A nanobody on the edge strand of a MoaD/ThiS family protein

The target is a MoaD/ThiS family protein from Planctomycetota, a phylum of bacteria. Members of this family are small proteins best known as sulfur carriers, and the sequence used here may be one domain of a longer chain.

Target sequence: MKMQDHVKTVLKNDSQPDLGCGTLVVNLFAGLAEVAGTRQIQLDWKSGTAEVLRIQLGQICPSIVKLLSLSAIAIEHEVVDDTMLVCEGAEVNVFPPVSGG

The binder is a nanobody, a single antibody domain that reaches its target mainly through three loops, CDR1, CDR2 and CDR3. Residues in both proteins are numbered sequentially along the chains shown, not by an antibody numbering scheme.

Starting nanobody: QVQLVESGGGSVQAGGSLRLSCVASGDLSNIITFGWFRQAPGKEREGVAALIVSTGEPYYADSVKGRFTVSLDNAKNTVYLQMNSLKPEDTALYYCAALKATPIGPGIIRITNYWGQGTQVTVSA

Here is the predicted structure of the unmutated complex.
């Protein structure tokens, strides 16, 4: 993660107070949930790419950064790449790599 | 229920220095990050500096690295932004922000952003 991108992501630009009505529900599965110590994160979110979300999740839960970089982000049951736009109200599922998967 | 109040802005000539302060109050438990953002007229708000509360590790935008320093005084619940070698392009409204994690159920956390109202910094050529 670049230092400049880290600063921008630590405090989300797109989720500023005048747009705080939007939320995102992020479910962490398997080893992600175990290492993070939480299975669901709900955050203020208007819109942003999956890349921004991945970075934010790592800032919220630093312990999962390595595993998260290898994990798939799925929106509404479809795995997305990091350029995909994630909108408020979506349910996001994050899956770590699994053996035999 | 986190309040952030910035102060210390003002006008200064290029090459000068200012120190911004942000006093945090309310329920300060589980704050993950304090940060400074700025917004110049006609531009998008951009991140300037951030401080990870648990480690004390600072982060800076490339445009301010080496000139600005973020720090936290836990005894006063105050976040500082020391700004040295100021340039006209640093002119902006500067905001303090905080990211807080709140448990809301078994294995469920809520992440909330809090913002101050901003303090103006103007740097003359």
């Amino acid at each position: 993660m670049k230092m400049q991108d880290h600063v921008k992501t630590v405090l989300k630009n797109d989720s500023q107070p005048d747009l705080g009505c939007g939320t995102l529900v992020v479910n962490l599965f398997a080893g992600l949930a175990e290492v993070a110590g939480t299975r669901q994160i709900q955050l203020d979110w208007k819109s942003g790419t999956a890349e921004v979300l991945r970075i934010q999740l790592g800032q919220i839960c630093p312990s999962i950064v390595k595993l998260l970089s290898l994990s798939a982000i799925a929106i509404e049951h479809e795995v997305v790449d990091d350029t995909m736009l994630v909108c408020e109200g979506a349910e996001v599922n994050v899956f770590p790599p699994v053996s035999g998967g | 229920q986190v309040q952030l109040v910035e102060s210390g802005g003002g006008s200064v000539q290029a090459g000068g220095s200012l120190r911004l302060s942000c006093v945090a109050s309310g329920d300060l438990s589980n704050i993950i990050t304090f940060g400074w953002f700025r917004q110049a007229p006609g531009k998008e708000r951009e991140g300037v500096a951030a401080l990870i509360v648990s480690t004390g590790e600072p982060y800076y935008a490339d445009s301010v690295k080496g000139r600005f320093t973020v720090s936290l005084d836990n005894a006063k619940n105050t976040v500082y932004l020391q700004m040295n070698s100021l340039k006209p392009e640093d002119t902006a409204l500067y905001y303090c922000a905080a990211l807080k994690a709140t448990p809301i159920g078994p294995g469920i956390i809520r992440i909330t952003n809090y913002w101050g109202q901003g303090t103006q910094v103007t740097v003359s050529a």

No binding was measured: the structures and the effects described here all come from a structure prediction model.

The site centers on a target strand, Q40 to D44, with T38 and R39 leading into it and the helix residue I60 close by. In the starting model, CDR3 lies along this strand. Binder residues G107, I109 and I111 make backbone-to-backbone hydrogen bonds with it, while the side chains of I108, I109 and I111 pack against it. R110 forms a salt bridge with the target's D44, and I32 in CDR1 rests on I60. Several other binder residues, among them A50 and Y59 in CDR2, touch the target's N-terminal stretch. Each mutant below is compared with the baseline, meaning the best design so far.

The first mutant is T33S, in CDR1. It is predicted to be helpful, and it becomes the new baseline. T33 makes only marginal contact with the target's V10, and S33 has no steady target contact at all. The whole binder shifts in the model, so the gain can't be traced to a contact made by the serine itself. The contacts leave this one unexplained.

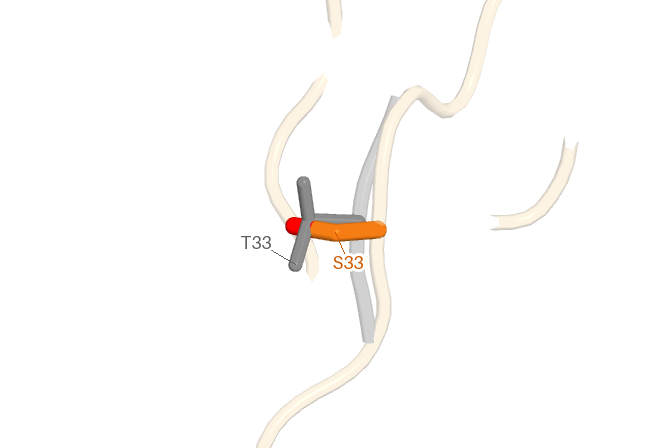
T33S in CDR1, with the old side chain in gray and the new one in orange; no target residue, which would be blue, is close enough to be drawn. The close-ups each come from a single predicted structure, whose polar contacts are dashed; a bond that most other predictions lack is treated as absent in the text.

Next comes N113R, near the end of CDR3. The substitution is expected to be neutral, with computed binding about level, so the baseline stays as it was. N113 just grazes the target's D44. R113 reaches D14 instead, packing against it and forming a salt bridge, as opposite charges readily do. Nearby, the binder's I104 also gains packing on Q42. These additions bring no predicted benefit overall, a reminder that a new salt bridge doesn't guarantee a better complex.

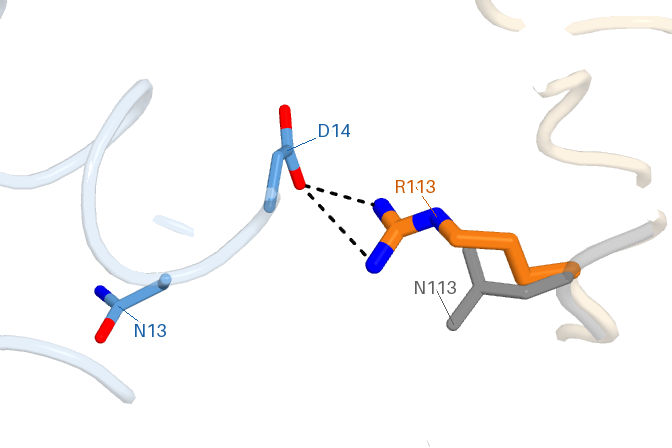
N113R beside target residues N13 and D14, with the old binder laid onto the new pose.

I108L changes one greasy CDR3 side chain for another of the same size. It is predicted to be severely harmful, and the baseline is kept. I108 packs on the target's Q40 and Q42; with L108, the model no longer settles on a reliable placement for the binder. Size and greasiness are matched, so the likelier culprit is shape: isoleucine branches right beside the backbone, leucine one carbon further out.

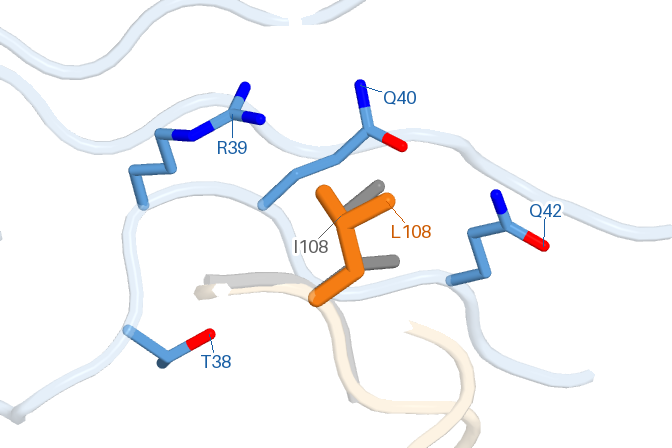
I108L near target residues T38, R39, Q40 and Q42.

The next mutant pairs Y59K in CDR2 with I111W in CDR3. Together they are expected to make a far weaker binder, and the baseline doesn't change. Y59 has no steady target contact in the current baseline, whereas I111 packs on I41, L43 and I60 and shares a backbone hydrogen bond with Q42. The double mutant has no dependable docked arrangement. The bulk of tryptophan at a packed position may be part of the problem, but this pair can't show which substitution does the damage.

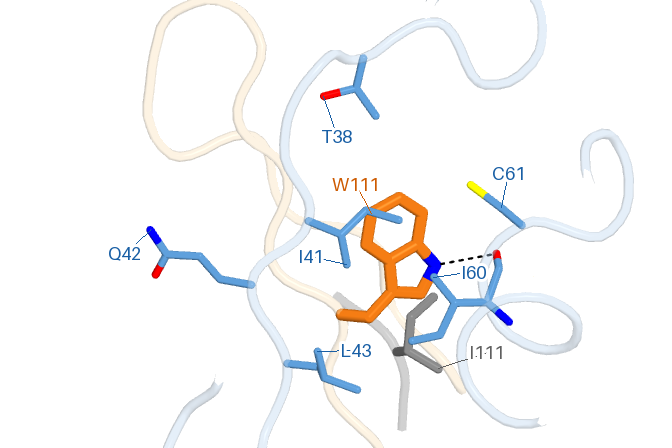
I111W, from the Y59K/I111W mutant, near target residues I41, Q42, L43 and I60.

I111V takes the same CDR3 position in the other direction, trimming one carbon from the side chain. Computed binding goes up, and V111 is carried forward. The valine still packs on the target's L43 and I60 and keeps the backbone hydrogen bond with Q42, though the packing on I41 drops away. The slimmer side chain perhaps suits a tight space here, since the prediction improves even as a contact is lost.

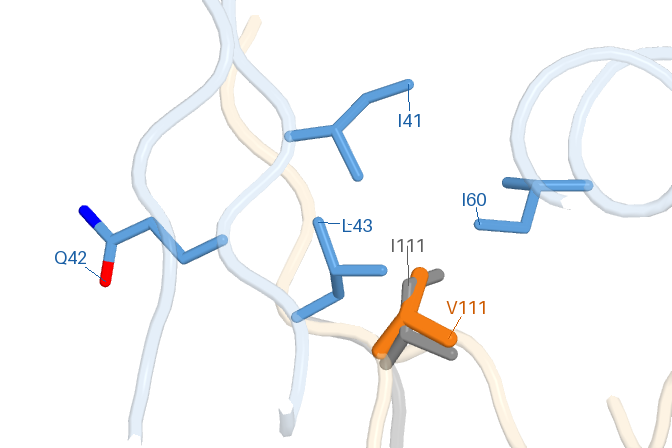
I111V among target residues I41, Q42, L43 and I60.

I109F puts an aromatic ring into the middle of CDR3. It is predicted to destabilize the complex badly, leaving the baseline in place. I109 packs on the target's T38 and I41, while its backbone pairs with Q40 and Q42. With F109 the model loses any trustworthy pose. A plausible reason is that the larger, rigid ring doesn't fit in the space isoleucine fills.

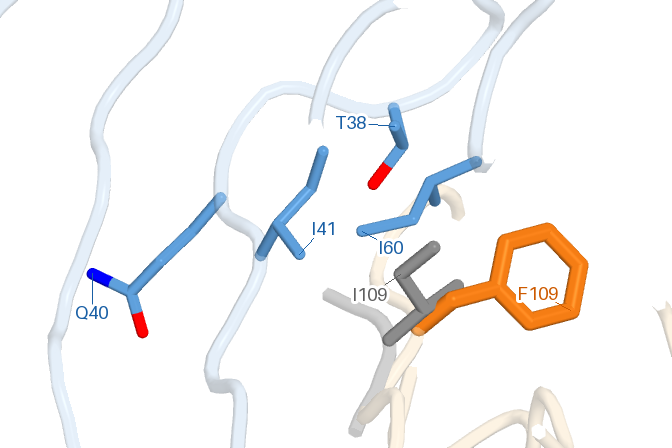
I109F laid onto the earlier design's pose, with target residues T38, Q40, I41 and I60.

G107W/I109F keeps that phenylalanine and adds a tryptophan two residues earlier in CDR3. The predicted loss is large, and the baseline holds. G107 works entirely through its backbone, which hydrogen-bonds to T38 and pairs with R39 and Q40. The double mutant again has no reliable pose. Since F109 alone gives the same result, the pair says little about W107, which remains untested by itself.

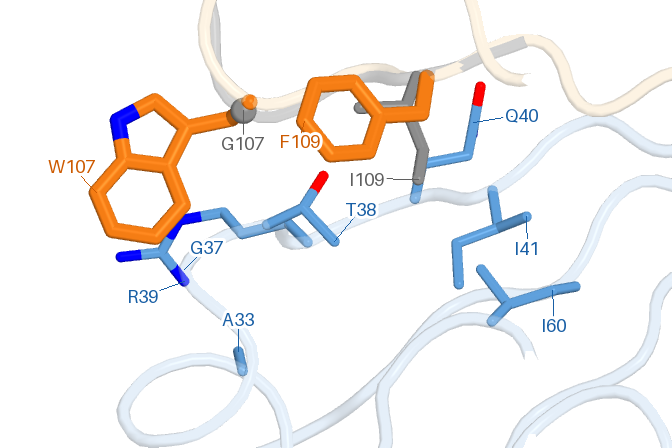
G107W/I109F near target residues T38, R39, Q40, I41 and I60.

V111F returns to the position where valine now sits. This substitution is expected to make a much weaker binder, and V111 stays. The valine's packing on L43 and I60 and its backbone bond with Q42 give way to a model with no convincing placement. Phenylalanine is greasy too, so greasiness alone is evidently not enough; its extra size is the likely difficulty.

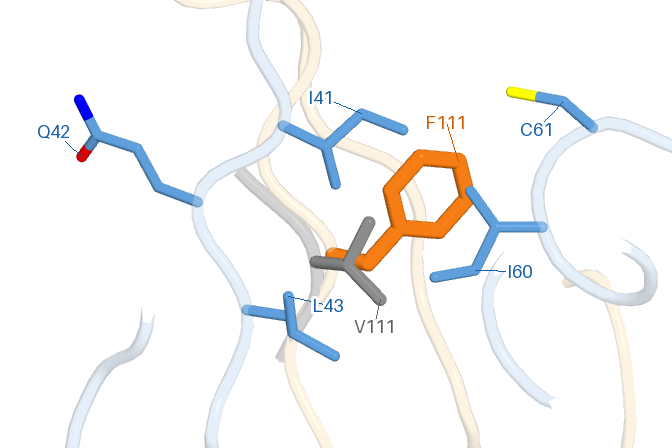
V111F laid onto the earlier design's pose, with target residues I41, Q42, L43 and I60.

V111Y tries a ring that carries a hydroxyl group at the same CDR3 position. It is predicted to be strongly harmful, so the baseline is unchanged. This time there is a pose to inspect, and it looks busy: Y111 packs on I41, L43 and I60, its backbone pairs with Q42 and D44, and the binder's R110 gains hydrogen bonds to T23 and to the backbone of L43. But the binder has shifted, and I32 no longer packs on I60, nor I109 on I41. The bulky ring may be displacing its neighbors, though the contact list alone wouldn't predict so large a loss.

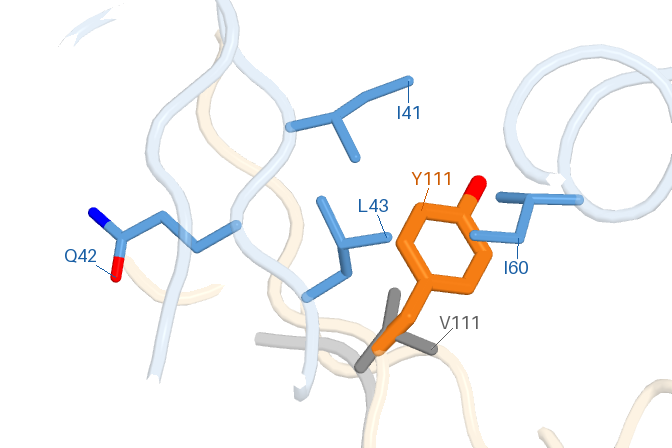
V111Y near target residues I41, Q42, L43 and I60, with the old binder laid onto the new pose.

I108V is a small trim in CDR3. It is predicted to be harmless, with no real change either way, and I108 remains in the baseline. The isoleucine packs on R39, Q40 and Q42, while the valine keeps only Q40. Valine has the same branch beside the backbone, which may be why this loss of contact costs so little.

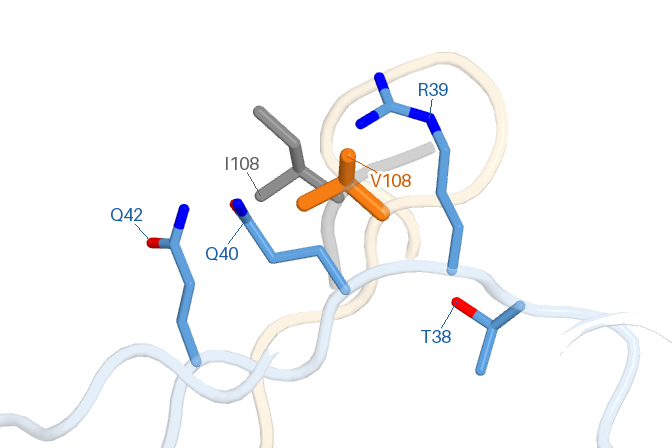
I108V near target residues T38, R39, Q40 and Q42, with the old binder laid onto the new pose.

The next mutant combines three substitutions: I32V in CDR1, with I108T and N113R in CDR3. The trio is expected to be a stronger binder, and all three changes enter the baseline. V32 makes lighter contact than I32 did, just brushing Q59 and I60. T108 packs on Q40 and Q42, a polar side chain facing polar ones. R113 now hydrogen-bonds to the target's Q56 and, through its own backbone, to D44, rather than reaching D14. The binder shifts, and I52 in CDR2 gains packing on P62. The gain belongs to the set, and nothing here separates the three.

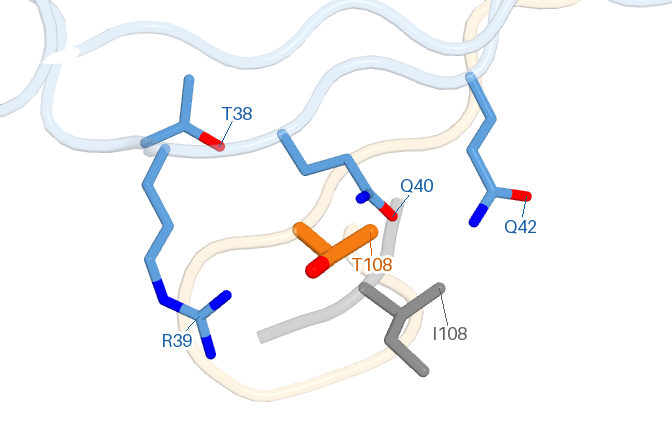
I108T, from the I32V/I108T/N113R mutant, near target residues T38, R39, Q40 and Q42.

T112V swaps a polar CDR3 side chain for a greasy one of almost the same size. Computed binding goes down, and T112 is retained. Before and after, residue 112 makes only slight contact with the target's D44. The binder does move in the model, but the contacts don't say why the prediction worsens.

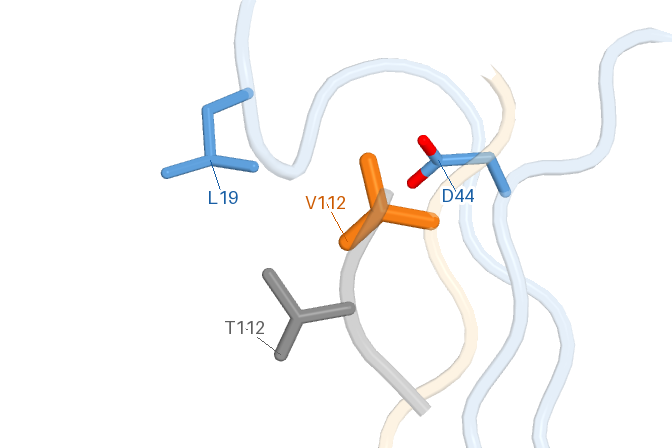
T112V near target residues L19 and D44.

L99M sits at the start of CDR3. It is predicted to stabilize the complex, and M99 joins the baseline. L99 only skims Q59 and I60, whereas M99 packs on both. Methionine's longer, more flexible side chain probably helps it reach them. Elsewhere, Y59 gains packing on Q59, and the side chain of R113 now packs on D44 and hydrogen-bonds to its backbone.

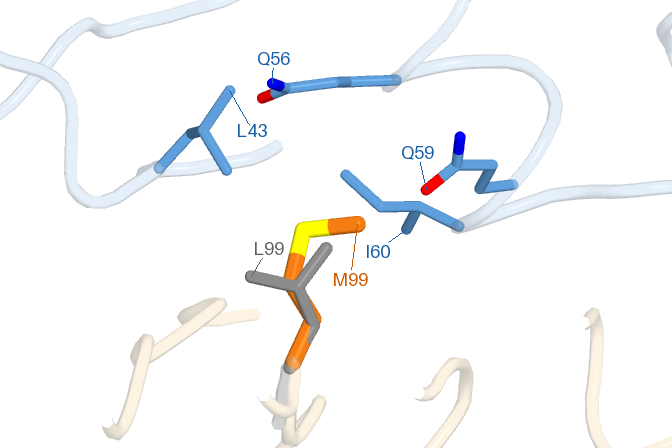
L99M near target residues L43, Q56, Q59 and I60.

A50I/I52L/Y59F changes three CDR2 residues at once. The predicted loss is large, and none of the three is kept. I50 does gain packing on Q59, but L52 keeps Q59 and loses P62, and F59 leaves I55 and Q59 to pack on M3. The binder shifts, and V32 in CDR1 moves off I60. The overall picture is of a loop drawn away from its former partners, though the blame can't be divided among the three substitutions.

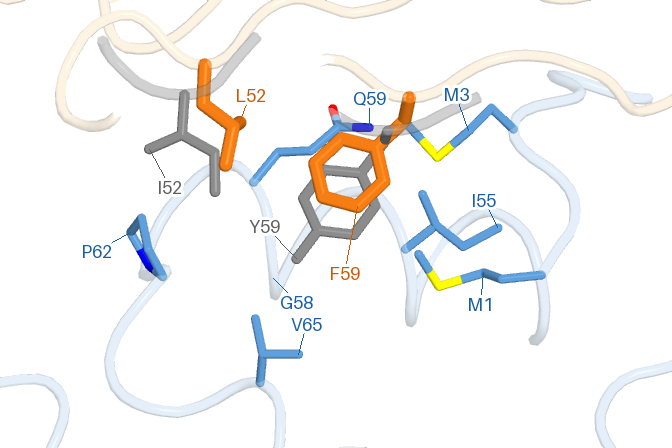
I52L and Y59F, from the A50I/I52L/Y59F mutant, near target residues M3, I55, Q59 and P62.

Y59I/R113K pairs a CDR2 change with one in CDR3. Computed binding goes up, and both substitutions are carried forward. I59 still packs on Q59 but gives up I55. K113 keeps every contact R113 had with D44 and Q56, as might be expected when one positively charged side chain replaces another beside an acidic residue. Around them, S33 now hydrogen-bonds to Q59 and packs on it, and M99 adds packing on Q56. Which of the two substitutions matters more is unknown.

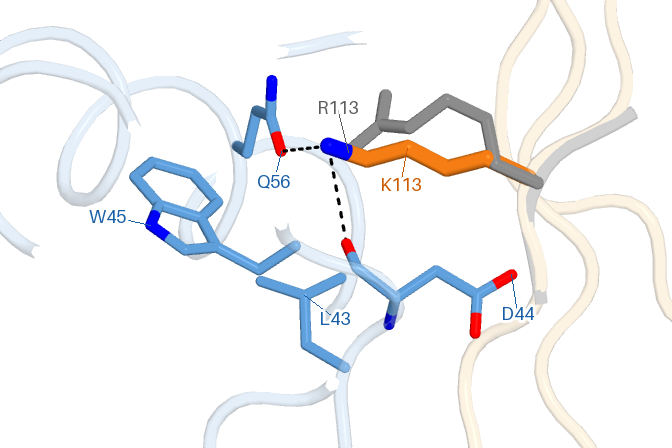
R113K, from the Y59I/R113K mutant, near target residues D44, W45 and Q56.

V32W places a large aromatic side chain in CDR1. It is predicted to be very harmful, and V32 stays. The valine makes only light contact with Q59 and I60, yet with tryptophan in its place the model finds no dependable pose. The added bulk probably can't be accommodated so close to the target.

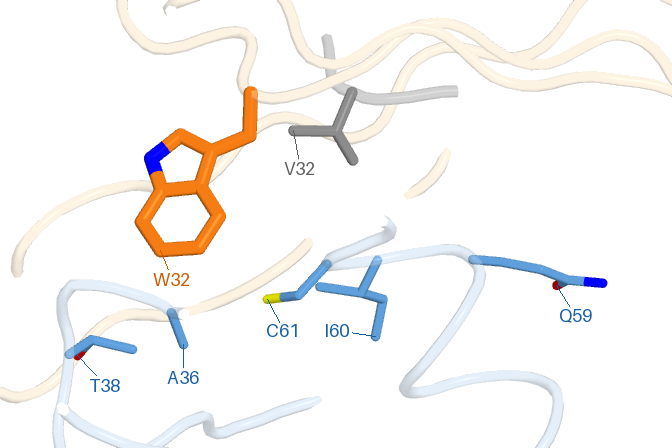
V32W near target residues T38, Q59, I60 and C61.

I109V trims the side chain in the middle of CDR3. The change is expected to make no real difference, and I109 is kept. V109 still packs on T38 and its backbone still pairs with Q40 and Q42; only the packing on I41 goes. The intact backbone pairing may be what holds the prediction level.

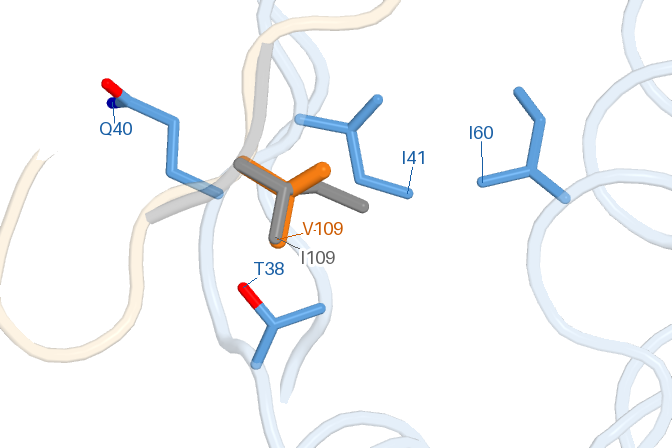
I109V near target residues T38, Q40, I41 and I60.

The best design overall is therefore the Y59I/R113K mutant, which carries all the earlier accepted substitutions. It is predicted to be a far stronger binder than the starting nanobody, and its modelled interface is a confident one.

Final nanobody: QVQLVESGGGSVQAGGSLRLSCVASGDLSNIVSFGWFRQAPGKEREGVAALIVSTGEPIYADSVKGRFTVSLDNAKNTVYLQMNSLKPEDTALYYCAAMKATPIGPGTIRVTKYWGQGTQVTVSA

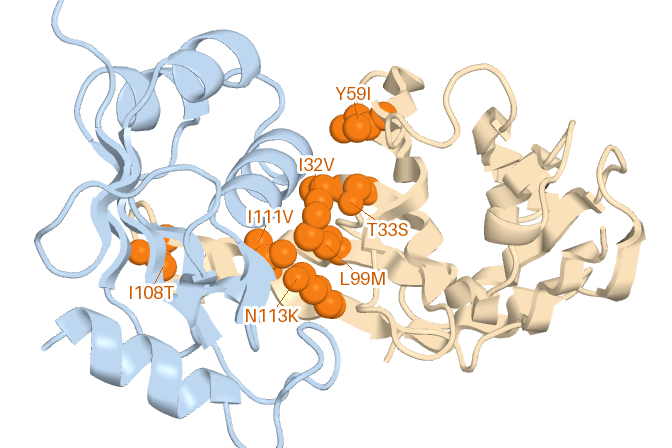
The whole final complex, with the target in pale blue, the binder in pale orange and the side chains that differ from the start as orange spheres.

What does this target want from a binder? Above all, the predictions favor a CDR3 that lies along the strand from Q40 to D44 and pairs with it backbone to backbone, as G107, I109 and V111 do in the final model.

The side chains on that stretch need to be compact. At 111, valine is favored over isoleucine, and phenylalanine and tyrosine are both predicted to be very costly. At 109, isoleucine and valine come out level, while phenylalanine fails. At 108, isoleucine and valine are again level and leucine does badly; threonine sits well against Q40 and Q42, but it arrived with two other changes, so its own share is unknown. At 112, threonine is preferred to valine, for reasons the contacts don't reveal.

Around the strand, the target offers a second patch made by Q56, Q59 and I60. Methionine at 99 suits it, the flexible side chain packing on all three in the final model. Serine at 33 is favored over threonine and ends up hydrogen-bonded to Q59. Position 32 seems to need something small, since tryptophan there is predicted to be ruinous. Isoleucine at 59 packs on Q59, though its benefit was never separated from that of K113.

Near D44, a positive charge at 113 looks sensible, as lysine and arginine make the same contacts there. The support is qualified: arginine alone was neutral in an early background, and both residues entered the baseline alongside other changes.

The main thing to avoid is aromatic bulk where the binder lies close to the strand or I60. Contact counting deserves caution too: V111Y touches more of the target and is still predicted to be much worse, while I111V gives up a contact and is predicted to be better.